# Nanobody mutations against a CHAD domain protein

The target is a CHAD domain-containing protein from Dulcicalothrix desertica.

Target sequence: MTSTTLLRSYLRGMTKLQIEQSLDSNYEVLHSLRKQAKRLRSQMELFTEFYGSNYAEHLTEVKNVQNILGEIYNSDVLEDWLIDVFGKDFTENLPTLTNLLVDKRHQLWQQWVLTRKHHTQSDKRNQMYLAILHQL

Starting nanobody (both chains are numbered sequentially): DVQLVESGGGLVQPGGSLRLSCAASGDTFISKVNGWYRQAPGKQRELVATIRTLLPPAYADSVKGRFTISRDNAKNTVYLQMNSLRPEDTAVYYCNAIGPRRGGIRPDYWGQGTLVTVSS

The two are predicted to dock like this:
């Protein structure tokens, strides 16, 4: 898969989330986007020392997307595990852990909303396209 | 198997109120996320509200401040309180339940729908 193909897939996935985002029922779309971000990051890391500081800055932004989506994914998996082990009433049985998870998930969602908005701006997408594909 | 049954729909005047219920029955189902969706004739189904254990309820902008989703885990029932109803709220309302992922599968169940008509 070429760098151009990976970048287009990543940016399309970011836009699709804006259109199809449900408040928590679109888990599979977020997981797919996390995988796309990972693939793009891995491809970009192969060329970091060749392309300078502007490229490295965009790589950091893709890393941030991958990290935020990874934490959201991990939180969702942990919830599934808690339900499986303790049942649907785990929040009553584990109130301290529940409060920590609620706070963390709220933080992550707020970070995600801002990060996604930043990445879907048209000038930002054009800047990423030029930086990653080396318009030399 | 799991069955979701909506009730509480009907005809109401603008400004009125209705309370929808969604009762889950069947095997040992554990709901992770519950939602209410609606579909007006000729339009796409749209999300109205969701509730889950680790986040506060969330609402579509068109219903914020007027609708309240709640859940009674002891009764396996989800509610949608609809106040200050408007003609544009007229739709078939569907409840949705999503369970924890198991074996690569995330269970996703829908009710049959209940009609809400807001008309003078």
């Amino acid at each position: 898969m070429t760098s151009t193909t990976l970048l287009r897939s990543y940016l399309r996935g970011m836009t699709k989330l804006q259109i199809e985002q449900s408040l928590d029922s679109n888990y599979e779309v977020l997981h797919s986007l996390r995988k796309q971000a990972k693939r793009l990051r891995s491809q970009m890391e192969l060329f970091t020392e060749f392309y300078g500081s502007n490229y490295a800055e965009h790589l950091t932004e893709v890393k941030n997307v991958q990290n935020i989506l990874g934490e959201i994914y991990n939180s969702d998996v942990l919830e599934d595990w808690l339900i499986d082990v303790f049942g649907k009433d785990f929040t009553e049985n584990l109130p301290t852990l529940t409060n920590l998870l609620v706070d963390k998930r709220h933080q992550l969602w707020q970070q995600w909303v801002l990060t996604r908005k930043h990445h879907t701006q048209s000038d930002k997408r054009n800047q990423m396209y030029l930086a990653i594909l080396h318009q030399l | 198997d799991v069955q979701l049954v909506e009730s509480g729909g009907g005809l109401v005047q603008p400004g009125g109120s209705l309370r929808l219920s969604c009762a889950a029955s069947g095997d040992t189902f554990i709901s992770k996320v519950n939602g209410w969706y609606r579909q007006a004739p000729g339009k796409q189904r749209e999300l109205v509200a969701t509730i889950r254990t680790l986040l506060p309820p969330a609402y579509a902008d068109s219903v914020k401040g007027r609708f309240t989703i709640s859940r009674d885990n002891a009764k396996n029932t989800v509610y949608l309180q609809m106040n200050s109803l408007r003609p544009e709220d007229t739709a078939v309302y569907y409840c949705n339940a999503i369970g924890p992922r198991r074996g690569g599968i995330r269970p996703d169940y829908w009710g049959q729908g209940t009609l809400v008509t807001v008309s003078s």

All structures and outcomes here are computed predictions, not laboratory measurements.

## Mutant 1

What happens on changing binder threonine 50 to tryptophan and leucine 55 to lysine, both in CDR2?

Result: Predicted affinity decreases, and the mutant cannot be placed reliably. Thr50 has no stable target contact, while Leu55 rests against target Arg105. Lysine may repel that arginine, though the bulky tryptophan could also be responsible.

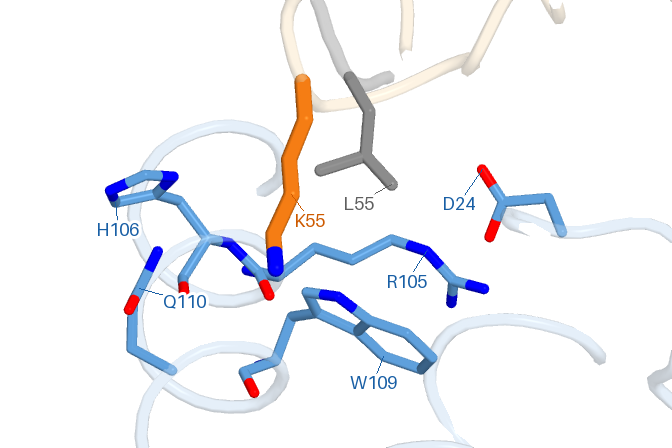
Leucine 55 to lysine, overlaid on the earlier pose near target Arg105 and Trp109, with the old side chain gray, the new orange and target residues blue. Each close-up shows one of several predicted models, with close polar atoms joined by dashes; some don't hold up in repeat predictions, and the text doesn't count them.

## Mutant 2

How does the binder respond to arginine 102 to histidine in CDR3?

Result: Predicted affinity is essentially unchanged. A hydrogen bond replaces the salt bridge to target Asp84, suggesting that a polar partner suffices. Elsewhere, binder Arg101 gains a hydrogen bond to target Tyr27, and framework contacts with target Lys88 are lost.

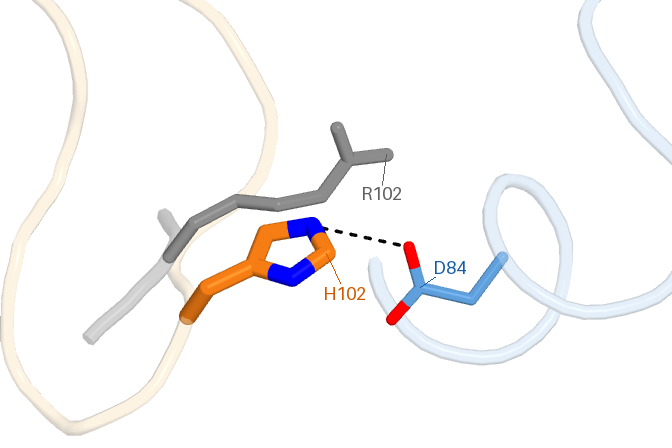
Arginine 102 to histidine, beside target Asp84.

## Mutant 3

What follows from threonine 53 to aspartate in CDR2 with isoleucine 98 to leucine in CDR3?

Result: The mutant is predicted to bind worse, and its position is uncertain. Binder Thr53 lies against target Phe90 and Thr91, whereas Ile98 makes no lasting contact. A negative charge may sit poorly beside the aromatic ring, but neither mutation is tested alone.

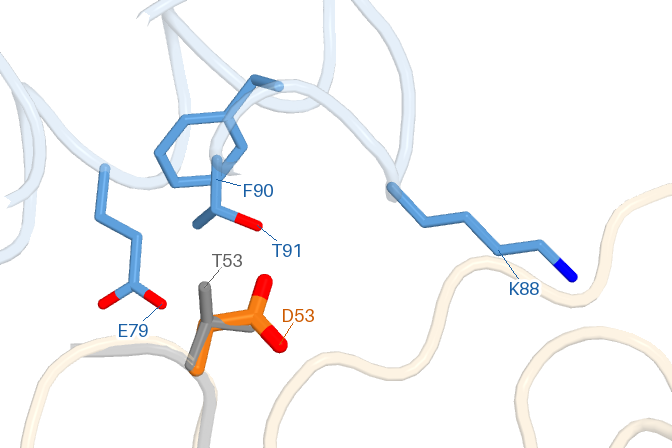
Threonine 53 to aspartate, overlaid on the earlier pose near target Glu79, Phe90 and Thr91.

## Mutant 4

What does leucine 54 to lysine do in CDR2?

Result: This is a predicted loss, with no dependable binding geometry. Binder Leu54 nestles among target Glu79, Phe90, Leu101, Val102 and Arg105. Burying a charge in this largely hydrophobic pocket is probably costly.

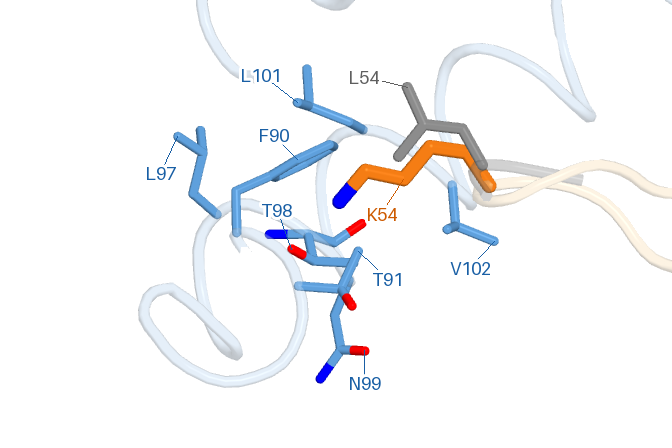
Leucine 54 to lysine, overlaid on the earlier pose near target Phe90, Leu101 and Val102.

## Mutant 5

What about arginine 52 to histidine with leucine 54 to histidine?

Result: Predicted affinity decreases, and no convincing complex emerges. Binder Arg52 forms salt bridges with target Asp24, Asp76 and Glu79, which a shorter, mostly neutral histidine is unlikely to preserve. The other histidine puts a polar ring where leucine fills the pocket, so either could contribute.

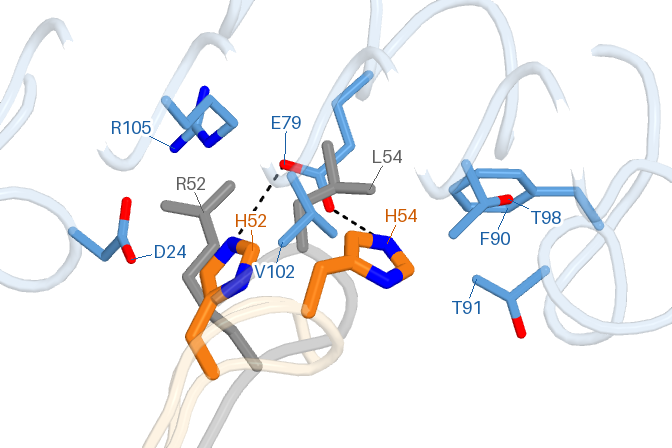
Arginine 52 and leucine 54 to histidine, with target Asp24, Glu79, Phe90 and Arg105.

## Mutant 6

What is the effect of proline 100 to arginine in CDR3?

Result: The mutant is predicted to bind about as well. Arginine retains proline's contacts with target Asp80 and Ile83 and adds a salt bridge to Asp84. Lost packing, of binder Asn73 against target Lys88 and binder Arg101 against target Tyr27, may offset that addition.

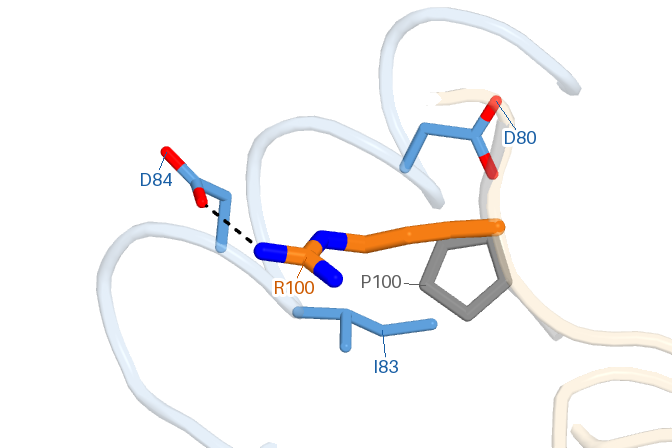
Proline 100 to arginine, with target Asp80, Ile83 and Asp84.

## Mutant 7

How does arginine 101 to phenylalanine in CDR3 fare?

Result: Predicted affinity increases, and this mutant becomes the working design. The binder backbone still hydrogen-bonds to target Asp80, but arginine's contact with target Tyr27 and salt bridge to Glu28 disappear. The contacts do not explain the gain.

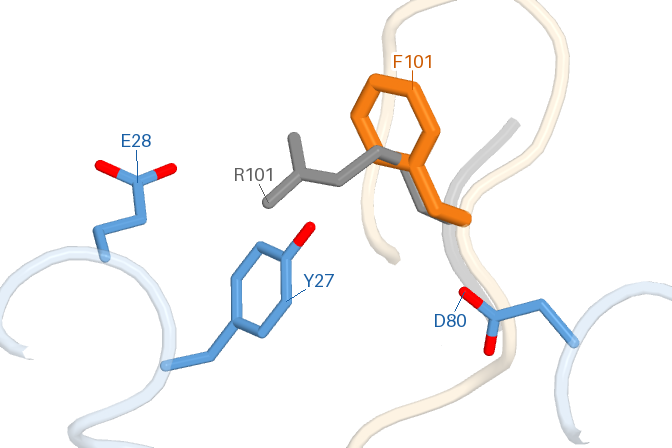
Arginine 101 to phenylalanine, with target Tyr27, Glu28 and Asp80.

## Mutant 8

What comes of valine 33 to serine in CDR1 with alanine 58 to glutamate in CDR2?

Result: The pair gives a predicted loss. Neither side chain at binder position 33 holds a target contact. Ala58 only grazes target Ser22, while glutamate reaches Leu23 and hydrogen-bonds to Trp109. However, binder Arg52 loses its salt bridge to target Glu79, which may outweigh the additions.

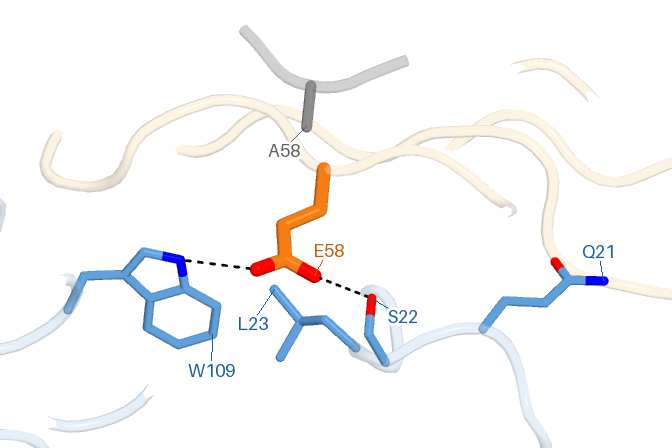
Alanine 58 to glutamate, with target Ser22, Leu23 and Trp109.

## Mutant 9

What happens with lysine 32 to methionine in CDR1 and isoleucine 51 to leucine in CDR2?

Result: Predicted affinity decreases, leaving the binder's placement unresolved. Binder Lys32 forms salt bridges with target Asp76 and Asp80 and hydrogen-bonds to the Asp76 backbone. Methionine can do neither, making it the likelier cause, although Ile51, with no persistent target contact, changes too.

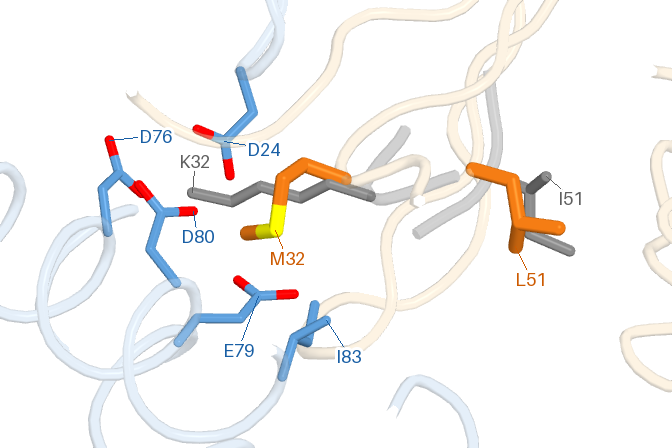
Lysine 32 to methionine and isoleucine 51 to leucine, with target Asp76, Glu79 and Asp80.

## Mutant 10

How do isoleucine 30 to asparagine in CDR1 and leucine 55 to aspartate affect the binder?

Result: Together they give a predicted gain, and both enter the working design. Like isoleucine, Asn30 touches target Ile83, and it adds a hydrogen bond to the Lys88 backbone. Binder Asp55 replaces simple packing against target Arg105 with a salt bridge and also touches Ser22. Either new polar pairing could help.

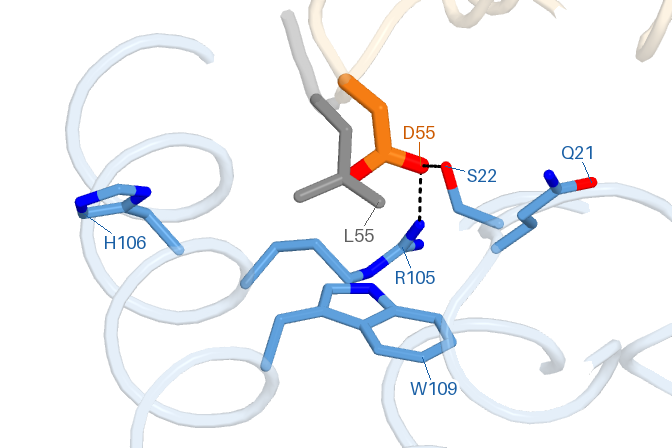
Leucine 55 to aspartate, with target Ser22, Arg105 and Trp109.

## Mutant 11

What follows from asparagine 30 to glutamate with proline 100 to valine?

Result: The mutant is predicted to bind much worse. Binder Glu30 loses the hydrogen bond to target Lys88 and only brushes that region, while Val100 retains contact with target Asp80 and Ile83. The binder shifts, and its Phe101 loses the backbone bond to Asp80. Either added charge or altered loop shape could be responsible.

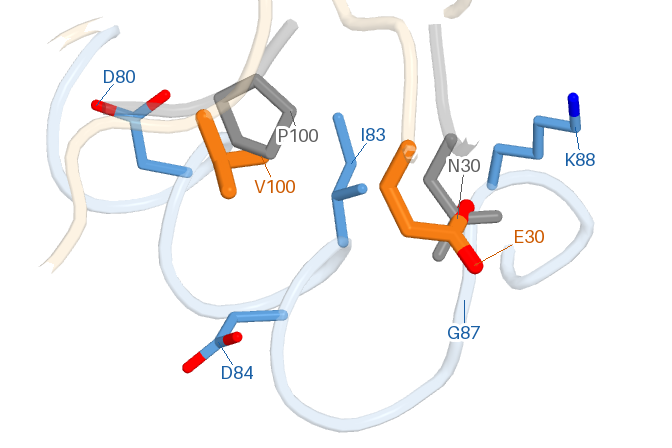
Asparagine 30 to glutamate and proline 100 to valine, with target Asp80, Ile83 and Lys88.

## Mutant 12

What does asparagine 30 to tyrosine do?

Result: Predicted affinity holds level. Tyrosine gives up the backbone hydrogen bond but lies against target Ile83, Lys88 and Phe90. Binder Lys32 and Arg52 lose salt bridges, while new contacts form with target Ser25, Asn26 and Tyr27. These changes apparently balance, and Asn30 stays.

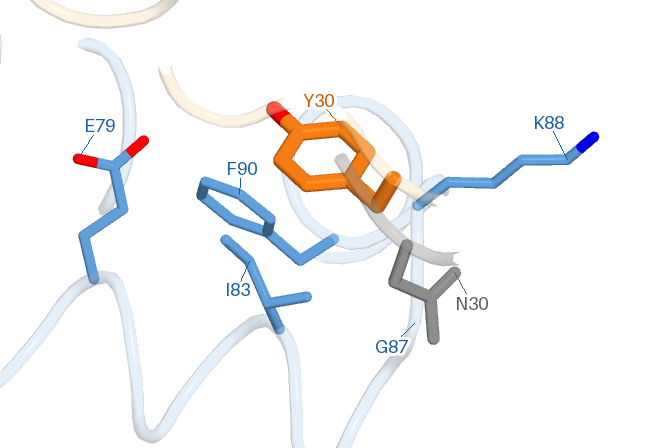
Asparagine 30 to tyrosine, with target Ile83, Lys88 and Phe90.

## Mutant 13

What about aspartate 55 to glycine with arginine 106 to tryptophan in CDR3?

Result: Predicted affinity decreases sharply, and no trustworthy arrangement is found. The mutations remove two charge pairs, binder Asp55 with target Arg105 and binder Arg106 with target Asp80. Those losses or tryptophan's bulk may explain the drop.

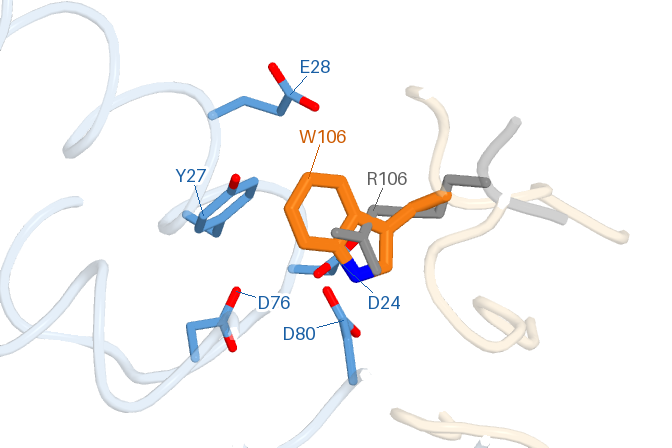
Arginine 106 to tryptophan, overlaid on the earlier pose near target Tyr27, Asp76 and Asp80.

## Mutant 14

How do leucine 54 to glutamine and phenylalanine 101 to tryptophan fare?

Result: There is a large predicted loss, with the complex poorly defined. Binder Phe101 touches the target through its backbone, whereas Leu54 packs against target Phe90 and Leu101. A polar amide in that pocket is the likelier problem, though tryptophan cannot be excluded.

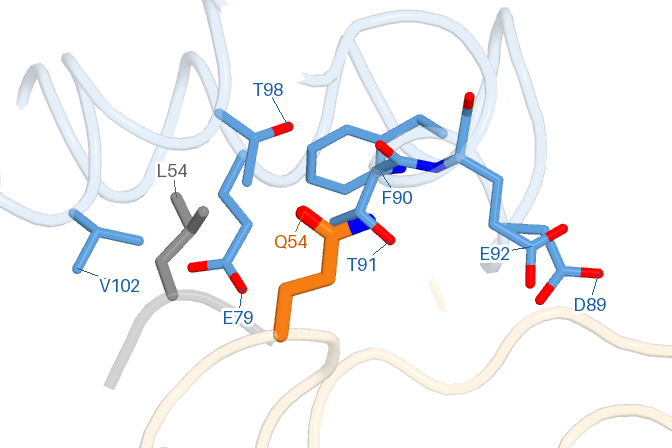
Leucine 54 to glutamine, overlaid on the earlier pose near target Glu79, Phe90 and Val102.

## Mutant 15

What comes of serine 31 to tryptophan in CDR1 with aspartate 55 to tryptophan?

Result: This mutant is predicted to bind worse. Either residue at binder position 31 only skims target Ile83 and Lys88. Binder Trp55 spreads across target Arg105, His106 and Trp109 but forfeits the salt bridge, which the broader packing may not repay.

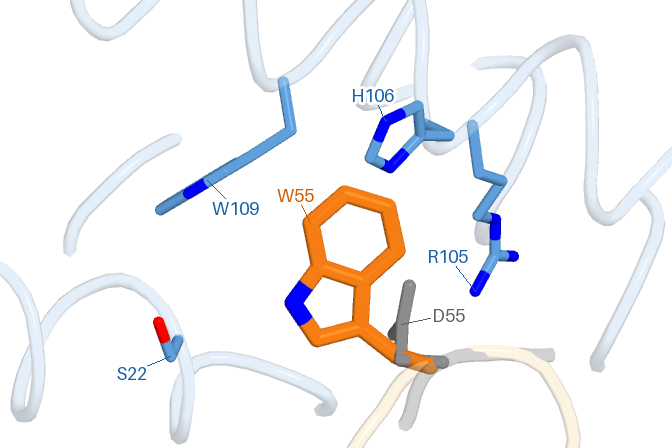
Aspartate 55 to tryptophan, with target Arg105, His106 and Trp109.

## Mutant 16

What is the effect of leucine 54 to tyrosine?

Result: Predicted affinity decreases steeply, and the binder cannot be positioned with confidence. The pocket by target Phe90 and Leu101 that holds leucine probably cannot accommodate a larger, rigid ring with a polar tip.

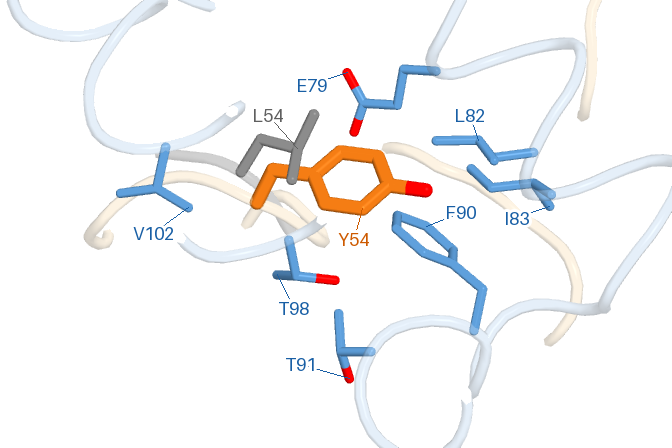
Leucine 54 to tyrosine, overlaid on the earlier pose near target Glu79, Phe90 and Val102.

## Mutant 17

What happens with threonine 53 to asparagine and arginine 106 to tyrosine?

Result: Predicted affinity increases, and both mutations join the working design. Binder Asn53 keeps the contact with target Phe90 and adds a hydrogen bond to Glu79. Binder Tyr106 trades the salt bridge to target Asp80 for a hydrogen bond and touches Asn26. Binder Lys32 and Arg52 each lose a salt bridge, but new contacts with target Ser25, Asn26 and Trp109 may compensate. Neither mutation can be credited alone.

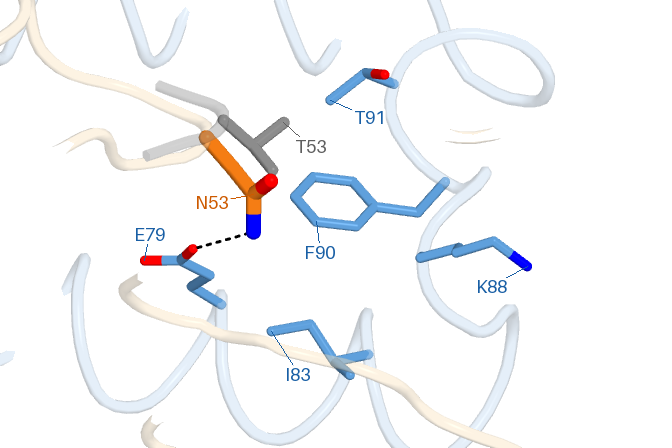
Threonine 53 to asparagine, with target Glu79 and Phe90.

## Mutant 18

What does leucine 54 to glutamate do?

Result: The predicted loss is large, and the binding mode is uncertain. Glutamate would put a negative charge beside target Glu79 and among Phe90, Leu101 and Val102, probably at a cost that nearby Arg105 cannot offset.

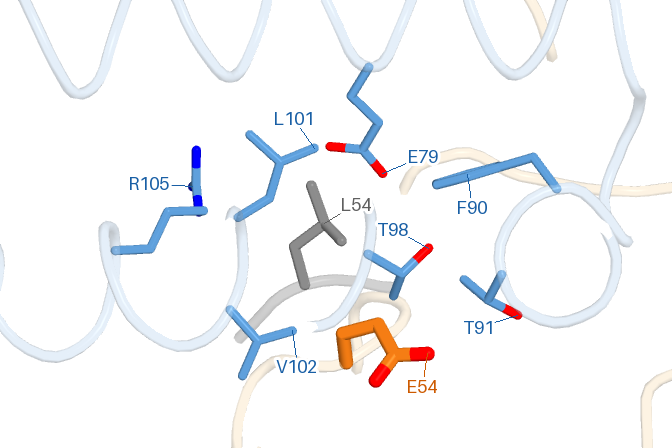
Leucine 54 to glutamate, overlaid on the earlier pose near target Glu79, Phe90, Leu101 and Arg105.

## The final design and what the target wants

Mutant 17 is the best overall, carrying Asn30, Asn53, Asp55, Phe101 and Tyr106. It is predicted to bind far better than the starting nanobody, with a confidently modelled interface.

Final sequence: DVQLVESGGGLVQPGGSLRLSCAASGDTFNSKVNGWYRQAPGKQRELVATIRNLDPPAYADSVKGRFTISRDNAKNTVYLQMNSLRPEDTAVYYCNAIGPFRGGIYPDYWGQGTLVTVSS

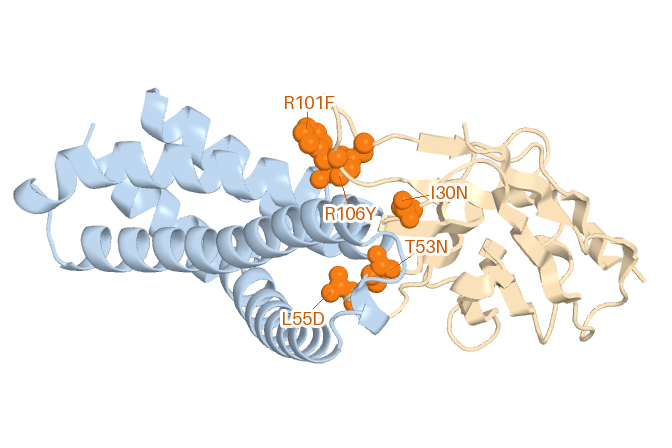
The final complex, with the target pale blue, the binder pale orange and side chains that differ from the start as orange spheres.

The predictions favor leucine at binder position 54, in the pocket formed by target Phe90, Leu101 and Val102. They also favor keeping positive side chains at binder positions 32 and 52, facing target Asp80 and Asp76, and a negative one at 55, facing target Arg105, although these three are only varied alongside other mutations.

Neutral hydrogen-bonding groups appear to suit binder position 53, beside target Glu79, and 106, beside target Asp80. Binder position 30 accepts asparagine or tyrosine near target Ile83, and 102 accepts arginine or histidine opposite target Asp84. At binder position 101, phenylalanine is preferred to arginine, with the backbone bond to target Asp80 preserved.

Above all, the predictions argue against charged, polar or bulky replacements for binder Leu54. They also discourage removing the charges at 32, 52 and 55, or assuming that extra contacts alone make a better binder.